# Fitting a nanobody to a charged, uneven patch on a phosphatase domain

The target is a tyrosine-specific protein phosphatase domain-containing protein from Diphyllobothriidae, a family of tapeworms; the sequence shown may be one domain of it. The site poses a mixed chemical problem. Acidic side chains crowd one part, basic ones sit in another, and between them lie a tyrosine, a proline and a valine that offer greasy surface. A binder has to answer charge with opposite charge and still bury something nonpolar.

The binder is a nanobody, a single antibody domain that reaches its target mostly through three loops, the CDRs. Every structure and outcome here is computed; nothing has been measured at the bench.

Target sequence: MSYAPPHFSWVTEHVAGFAFPALRENLDYLVNKAHITHLITLCREKPEHIEDFPSLHHHYHPVGGFTEDDLDLVKEIVDIMVDAESKNEKSGVHCQMGMVRTGTILAAYLANKNKVDGITATKQLGKLRRKSLVEGTDAEVVRLYAESLGYS

Starting nanobody sequence: QVQLVESGGGLVQAGGSLRLSCAASERISSFKTMGWFRQAPGKEREFVAAIMLKRGFTDYADSVKGRFTISRDNNKNTISLQMNSLKPEDTAVYYCAASSRYGITSPEEYYDHWGQGTQVTVSS

Folding the sequences together gives this model.
């Protein structure tokens, strides 16, 4: 049986966000229904069934939250997604709840893809994902990331 | 030029402990992740443990989880591997490795710099 992780949604044709994929059925959904080949984990816990899905490239980047000191980390994570997309491969990003840490990376990704400032990107994300709570230092790192690309 | 130098290897009885250290000879400000790999005779080199230097997040191979602890020393440019409850199958050359990338990961290609290795031998 295949079942989407909690709060699963696509933000573009190639990138999705979701909460922790605790069940083997969640990983089965990601691989066999969503055709995701890159899984980015932002929380401390790792999904336990990854070894059952050899086509899934796991990128483990645990964080407690983002600050402006994490700009290079945000850039590295977004570059994984952009590089995969350039090869017509799909990425999924998750943390524990699929909200703040996931939202921060997805907003940064949208700033890059849509060539917009961080405030605009965060607003775009909010329309696509109702529970994207990108505020405070997380919103500031998205703004700084977009500025670093020339979008302000 | 940055060099990684391992120390602390040796011969130990099964059930014993060893502490490995890895020091960079100079600045390591460009390194984001450091870790340990090992290679037993006739086997491929395998991931043991890694740590994100800035945030302190760690990861371990299943075979060593609960027995080994990776840590960053307060000394700049040094990490350690505390190895407890050692088993004969832990016998290997242990390599320190460093990466300019933030991710904690097991694939060797993530790591840009490697030490020369230190021998750990666990007798039964």
């Amino acid at each position: 049986m295949s079942y989407a992780p909690p709060h699963f949604s696509w933000v573009t044709e190639h990138v999705a966000g979701f909460a922790f994929p605790a069940l083997r059925e969640n990983l089965d959904y990601l691989v066999n229904k969503a055709h995701i080949t890159h899984l980015i984990t932002l929380c401390r816990e790792k999904p336990e069934h990854i070894e059952d899905f050899p086509s899934l490239h796991h990128h483990y980047h645990p964080v407690g939250g983002f600050t402006e000191d994490d700009l290079d980390l945000v850039k590295e994570i977004v570059d994984i997604m952009v590089d995969a997309e350039s090869k017509n491969e799909k990425s999924g990003v998750h943390c524990q709840m699929g909200m703040v840490r996931t939202g921060t990376i997805l907003a940064a990704y949208l700033a890059n893809k849509n060539k917009v400032d961080g405030i605009t990107a965060t607003k775009q994300l909010g329309k696509l994902r109702r529970k994207s709570l990108v505020e405070g230092t997380d919103a500031e790192v998205v703004r700084l990331y977009a500025e670093s690309l020339g979008y302000s | 030029q940055v060099q990684l130098v391992e120390s602390g290897g040796g011969l130990v009885q099964a059930g014993g402990s060893l502490r490995l250290s890895c020091a960079a000879s100079e600045r390591i400000s460009s390194f984001k992740t450091m870790g340990w790999f090992r290679q037993a005779p006739g086997k491929e080199r395998e991931f043991v443990a890694a740590i994100m230097l800035k945030r302190g997040f760690t990861d371990y191979a299943d075979s060593v989880k609960g027995r080994f602890t990776i840590s960053r020393d307060n000394n700049k440019n040094t990490i350690s591997l505390q190895m407890n409850s050692l088993k004969p199958e832990d016998t290997a050359v242990y390599y320190c490795a460093a990466s300019s990338r933030y991710g904690i990961t097991s694939p060797e290609e993530y790591y840009d710099h490697w030490g020369q290795g230190t021998q750990v031998t666990v007798s039964s």

Residues are counted sequentially along each chain. On the target, the site comprises Asp72, Leu73 and Glu76 on helices, Tyr60 on a strand, and loop residues Arg44, Lys46, His61, Pro62, Val63, Gly64, Gly65, Thr67, Asp69 and Asp70.

## F57Q

The starting nanobody is the current lead. Its modelled pose is too uncertain to say what any residue touches, including Phe57 in CDR2. The mutation replaces this aromatic ring with a polar, uncharged amide.

Predicted affinity falls, and the starting design stays the lead. The candidate's pose is uncertain too, so no contact explains the result. Losing a large nonpolar surface is a possible cause.

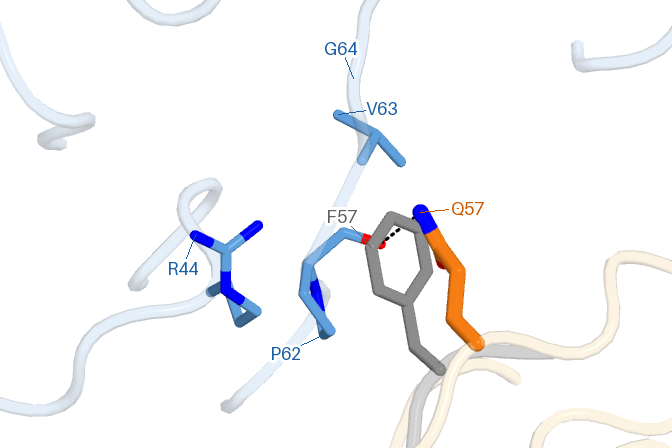
Close-up of F57Q, with the old side chain gray, the new one orange, and target residues Arg44, Pro62, Val63 and Gly64 blue. Only one of the repeated predictions is pictured each time, with dashes for its possible hydrogen bonds; some don't hold up in repeat predictions, and the text doesn't count them.

## T58L

Thr58, next along CDR2, is small and can hydrogen bond. Its role in the lead is equally unknown. Leucine is larger and purely nonpolar.

This mutation is predicted to be harmful, and it is not carried forward. Neither pose is reliable, so the contacts leave the drop unexplained.

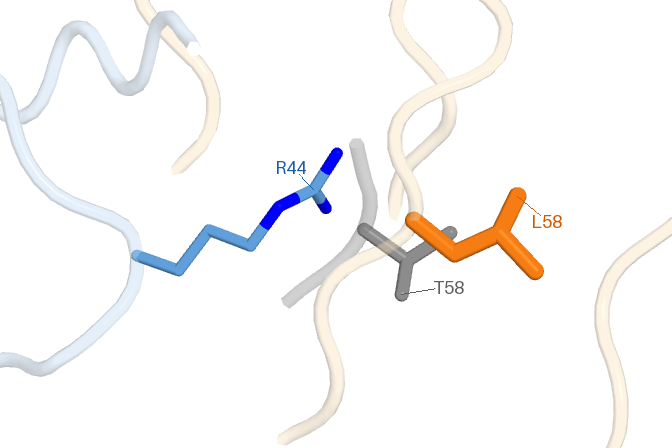
Close-up of T58L, with target residue Arg44 drawn.

## G103P

Gly103 lies in CDR3. Glycine gives a loop its greatest freedom, while proline restricts the backbone. What Gly103 touches in the lead cannot be read.

Predicted affinity falls again, so glycine stays. With no trustworthy pose on either side, a stiffened loop is only a plausible reason.

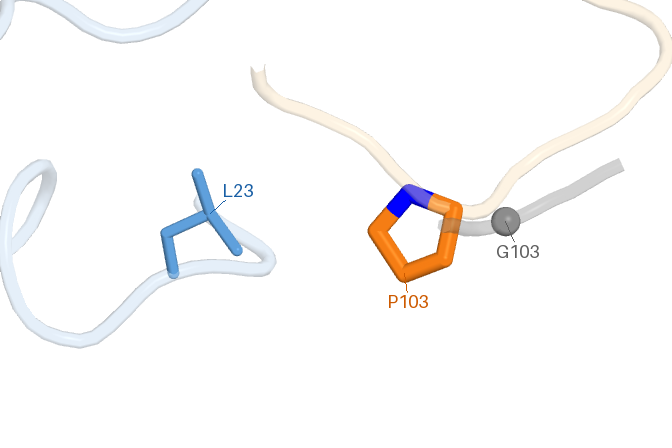
Close-up of G103P, with the old binder laid onto the new pose and target residue Leu23 drawn.

## M52Q

Met52, in CDR2, has a long, flexible, nonpolar side chain, and its contacts in the lead are unknown. Glutamine is similar in length but polar.

Predicted affinity rises by a large margin, and M52Q becomes the current lead. The modelled pose is now one to trust, yet Gln52 itself makes no steady contact with the target. The gain therefore can't be credited to a new bond, and its cause stays open.

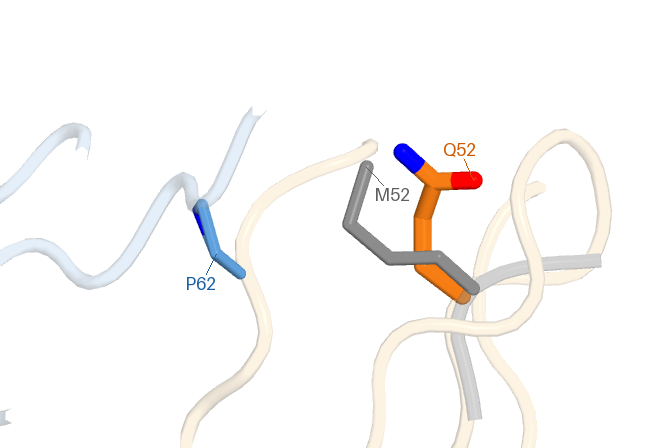
Close-up of M52Q, with target residue Pro62 drawn.

## P107K

Pro107 sits further along CDR3 and has no steady contact with the target in the lead. Lysine replaces its compact ring with a long, positively charged chain.

The mutation is predicted to be helpful, a plain gain rather than a dramatic one, and the lead now carries M52Q + P107K. Lys107 makes no steady contact either, so the contacts do not account for the improvement. A general pull between its positive charge and the target's acidic residues is possible, but unproven.

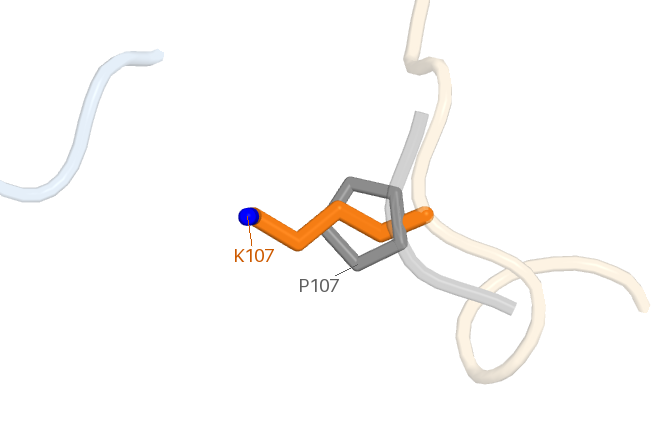
Close-up of P107K, where no target residue is close enough to be drawn.

## K54R

In the lead, the side chain of Lys54 in CDR2 hydrogen bonds to the backbone of target Asp69, rests against that residue, and forms a salt bridge with target Asp70. Arginine keeps the positive charge on a bulkier head.

Predicted affinity holds level, so the lead is unchanged. Arg54 keeps the hydrogen bond and the salt bridge but loses the packing against Asp69. The shared positive charge probably matters more here than the exact side chain.

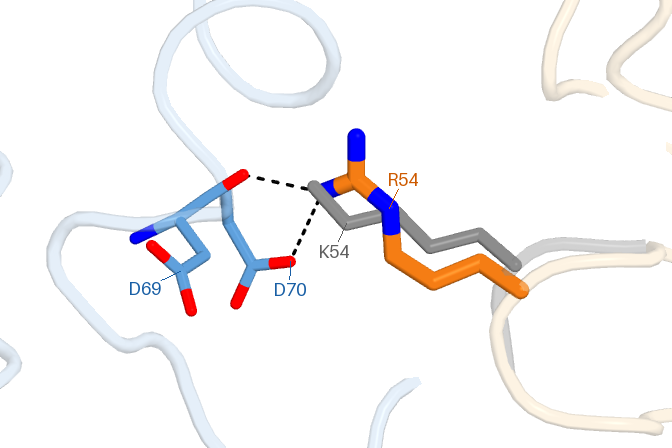
Close-up of K54R, with target residues Asp69 and Asp70 drawn.

## I104S

Ile104 in CDR3 pairs backbone to backbone with target Tyr60 through a hydrogen bond, while its side chain lies against target Tyr60 and Pro62. Serine is much smaller and polar.

This one is predicted to be severely harmful, and Ile104 stays. The modelled pose loses its reliability, so no new contacts can be listed. The likely reason is that serine offers too little nonpolar surface to Tyr60 and Pro62.

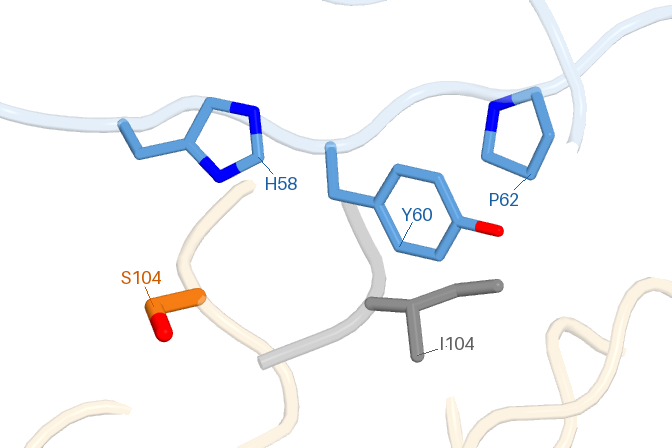
Close-up of I104S, with the variant laid onto the earlier design's pose and target residues His58, Tyr60 and Pro62 drawn.

## I104L

The same isoleucine, with the same contacts to target Tyr60 and Pro62, now gives way to leucine, which has the same number of carbons in a different branching pattern.

The swap is predicted to be harmless: affinity barely moves, and the lead keeps isoleucine. Leu104 reproduces the backbone pairing with Tyr60 and the packing on both residues. Similar size and greasiness seem to be enough.

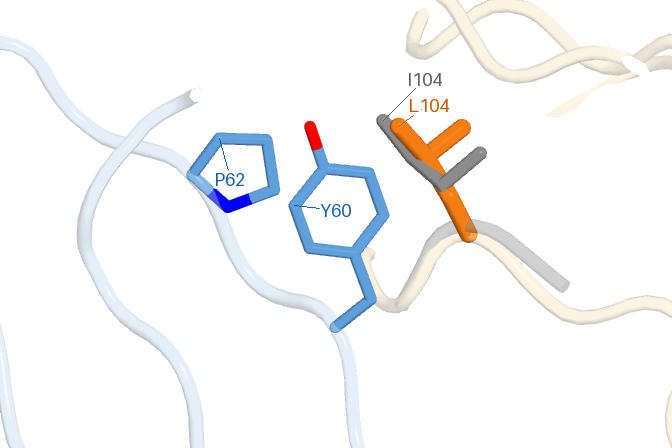
Close-up of I104L, with target residues Tyr60 and Pro62 drawn.

## F57I

With a reliable pose, Phe57 can now be placed: its ring lies against target Arg44, Pro62 and Val63. Isoleucine is also nonpolar, but smaller and without a ring.

Predicted affinity falls steeply, and the mutation is dropped. Ile57 still meets Pro62 but no longer packs against Arg44 or Val63. Its smaller side chain probably covers too little of the patch.

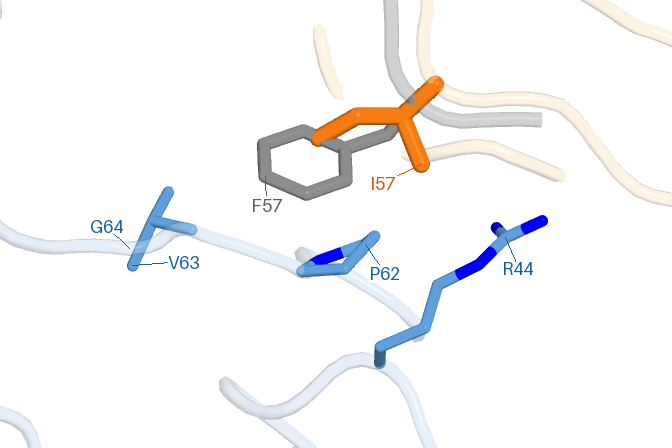
Close-up of F57I, with target residues Arg44, Pro62, Val63 and Gly64 drawn.

## F57Y

Tyrosine keeps the ring that Phe57 sets against target Arg44, Pro62 and Val63, and adds a hydroxyl group.

No real change in affinity is predicted, and phenylalanine stays in the lead. Tyr57 holds all three packing contacts, and its side chain gains a hydrogen bond to the backbone of target Gly64. That extra bond brings no visible benefit, perhaps because the hydroxyl gives up contact with water to make it.

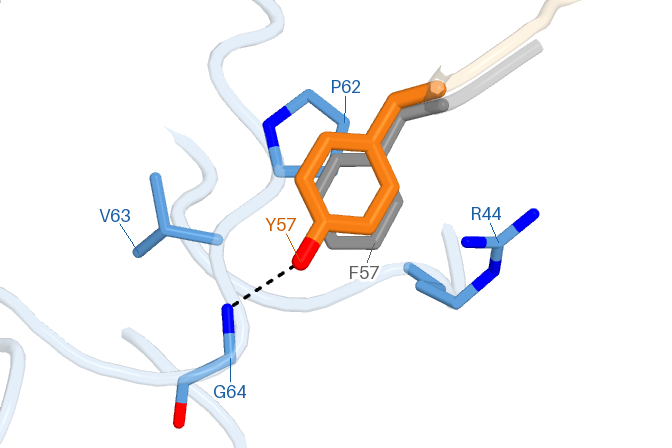
Close-up of F57Y, with target residues Arg44, Pro62, Val63 and Gly64 drawn.

## F57W

Tryptophan puts a larger, two-ring aromatic where Phe57 meets target Arg44, Pro62 and Val63.

Here too the predicted affinity is about the same, and the lead stands. Trp57 keeps the packing, and its side chain adds a hydrogen bond to the backbone of target Pro62. Elsewhere, binder Tyr102 gains a hydrogen bond to target Asp72. An aromatic surface appears to be the shared need, with room for more than one size.

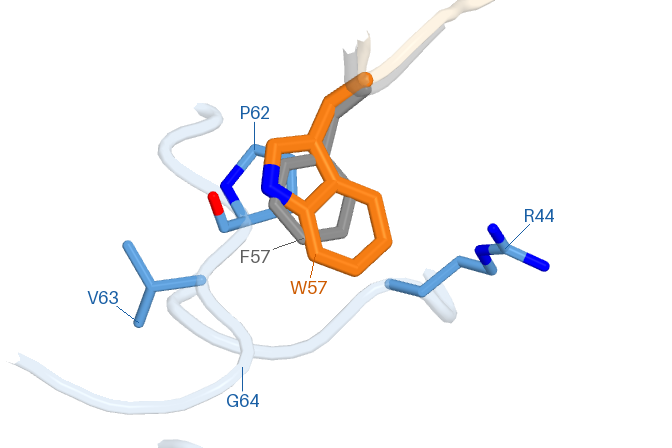
Close-up of F57W, with target residues Arg44, Pro62, Val63 and Gly64 drawn.

## Y102T

Tyr102 in CDR3 spreads its ring over target Asp72, Leu73 and Glu76, and its backbone hydrogen bonds to Glu76. Threonine is small and has no ring, though it keeps a hydroxyl.

Predicted affinity drops sharply, so Tyr102 remains. Thr102 retains the backbone bond and adds a side-chain hydrogen bond to Glu76, but all the packing is gone. The salt bridge between binder Lys54 and target Asp70 disappears as well. Lost ring surface is the likeliest cause, though the second loss may contribute.

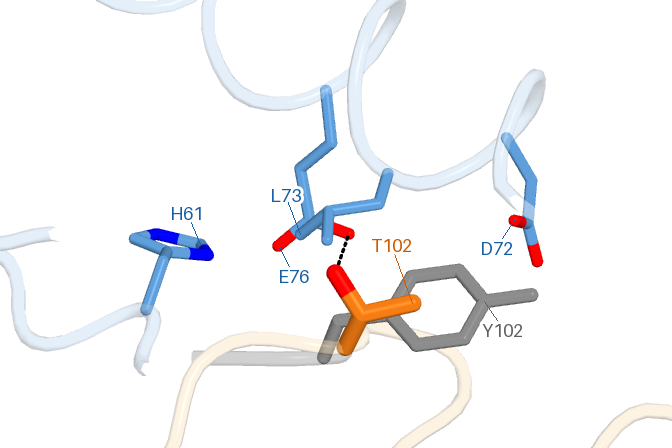
Close-up of Y102T, with target residues His61, Asp72, Leu73 and Glu76 drawn.

## Y102Q

Glutamine is longer than threonine and rich in hydrogen-bonding ability, but it too lacks the ring that Tyr102 lays on target Asp72, Leu73 and Glu76.

The mutation is predicted to be strongly harmful and goes no further. Gln102 still packs against Leu73 and Glu76 and keeps the backbone bond to Glu76. Its side chain even adds hydrogen bonds to Glu76 and to the backbone of Asp72. These polar gains apparently do not replace an aromatic ring.

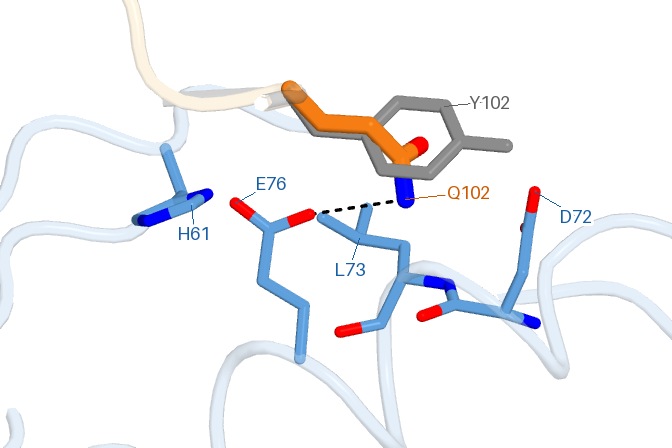
Close-up of Y102Q, with target residues His61, Asp72, Leu73 and Glu76 drawn.

## Y102F

Phenylalanine keeps Tyr102's ring and removes only the hydroxyl, a direct test of which part faces target Asp72, Leu73 and Glu76 to effect.

Predicted affinity stays put, and the lead keeps tyrosine. Phe102 preserves every listed contact, including the backbone bond to Glu76. The ring, not the hydroxyl, seems to do the work.

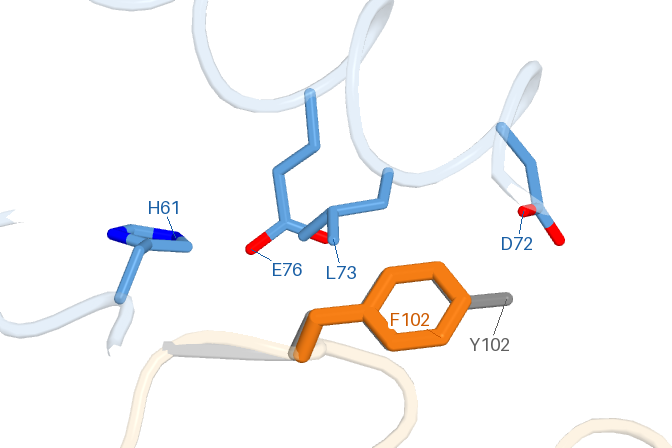
Close-up of Y102F, with target residues His61, Asp72, Leu73 and Glu76 drawn.

## I104W

Ile104, paired with target Tyr60 and lying against Tyr60 and Pro62, is replaced by tryptophan, which is nonpolar over most of its surface but far bulkier.

Predicted affinity falls heavily, and isoleucine is kept. The pose is no longer reliable, so the new contacts are unknown. Tryptophan is probably too large for the space that isoleucine and leucine fill.

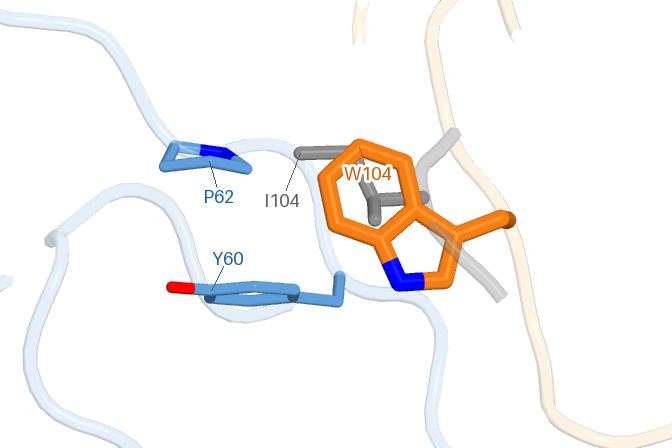
Close-up of I104W, with target residues Tyr60 and Pro62 drawn.

## The best design and what this target wants

The best design is the starting nanobody with M52Q + P107K, and its predicted affinity is far above the start's.

Best design sequence: QVQLVESGGGLVQAGGSLRLSCAASERISSFKTMGWFRQAPGKEREFVAAIQLKRGFTDYADSVKGRFTISRDNNKNTISLQMNSLKPEDTAVYYCAASSRYGITSKEEYYDHWGQGTQVTVSS

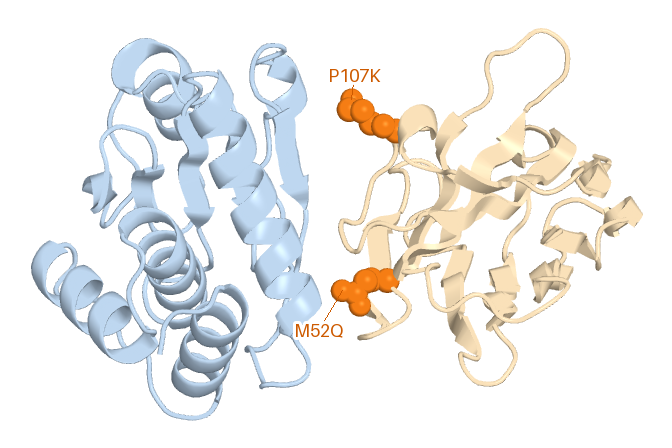
The whole final complex, with the target pale blue, the binder pale orange, and the side chains that differ from the start shown as orange spheres.

At position 57, the predictions favor an aromatic side chain against target Arg44, Pro62 and Val63. Phenylalanine, tyrosine and tryptophan score alike; isoleucine does far worse, and glutamine also lost ground, though in the start, where the pose was unclear. Position 102 likewise favors a ring over target Asp72, Leu73 and Glu76, and hydrogen bonds from threonine or glutamine do not make up for its absence. Position 104 favors a mid-sized nonpolar side chain beside target Tyr60 and Pro62: isoleucine or leucine, not small serine or bulky tryptophan.

Charge matters around these greasy anchors. Position 54 accepts lysine or arginine opposite target Asp69 and Asp70. In the modelled complex, binder Arg55 also forms a salt bridge with Asp70, while binder Asp59 pairs with target Lys46 and rests against Tyr60. Neither was varied, so keeping them is a cautious choice, not a tested rule.

Gly103 hydrogen bonds through its backbone to target His61 and Glu76. Proline there, like leucine at position 58, is best avoided, although both were tried only in the start. Finally, the gains from M52Q and P107K are a reminder that a mutation can be predicted to help without touching the target, and that the reason may remain unknown.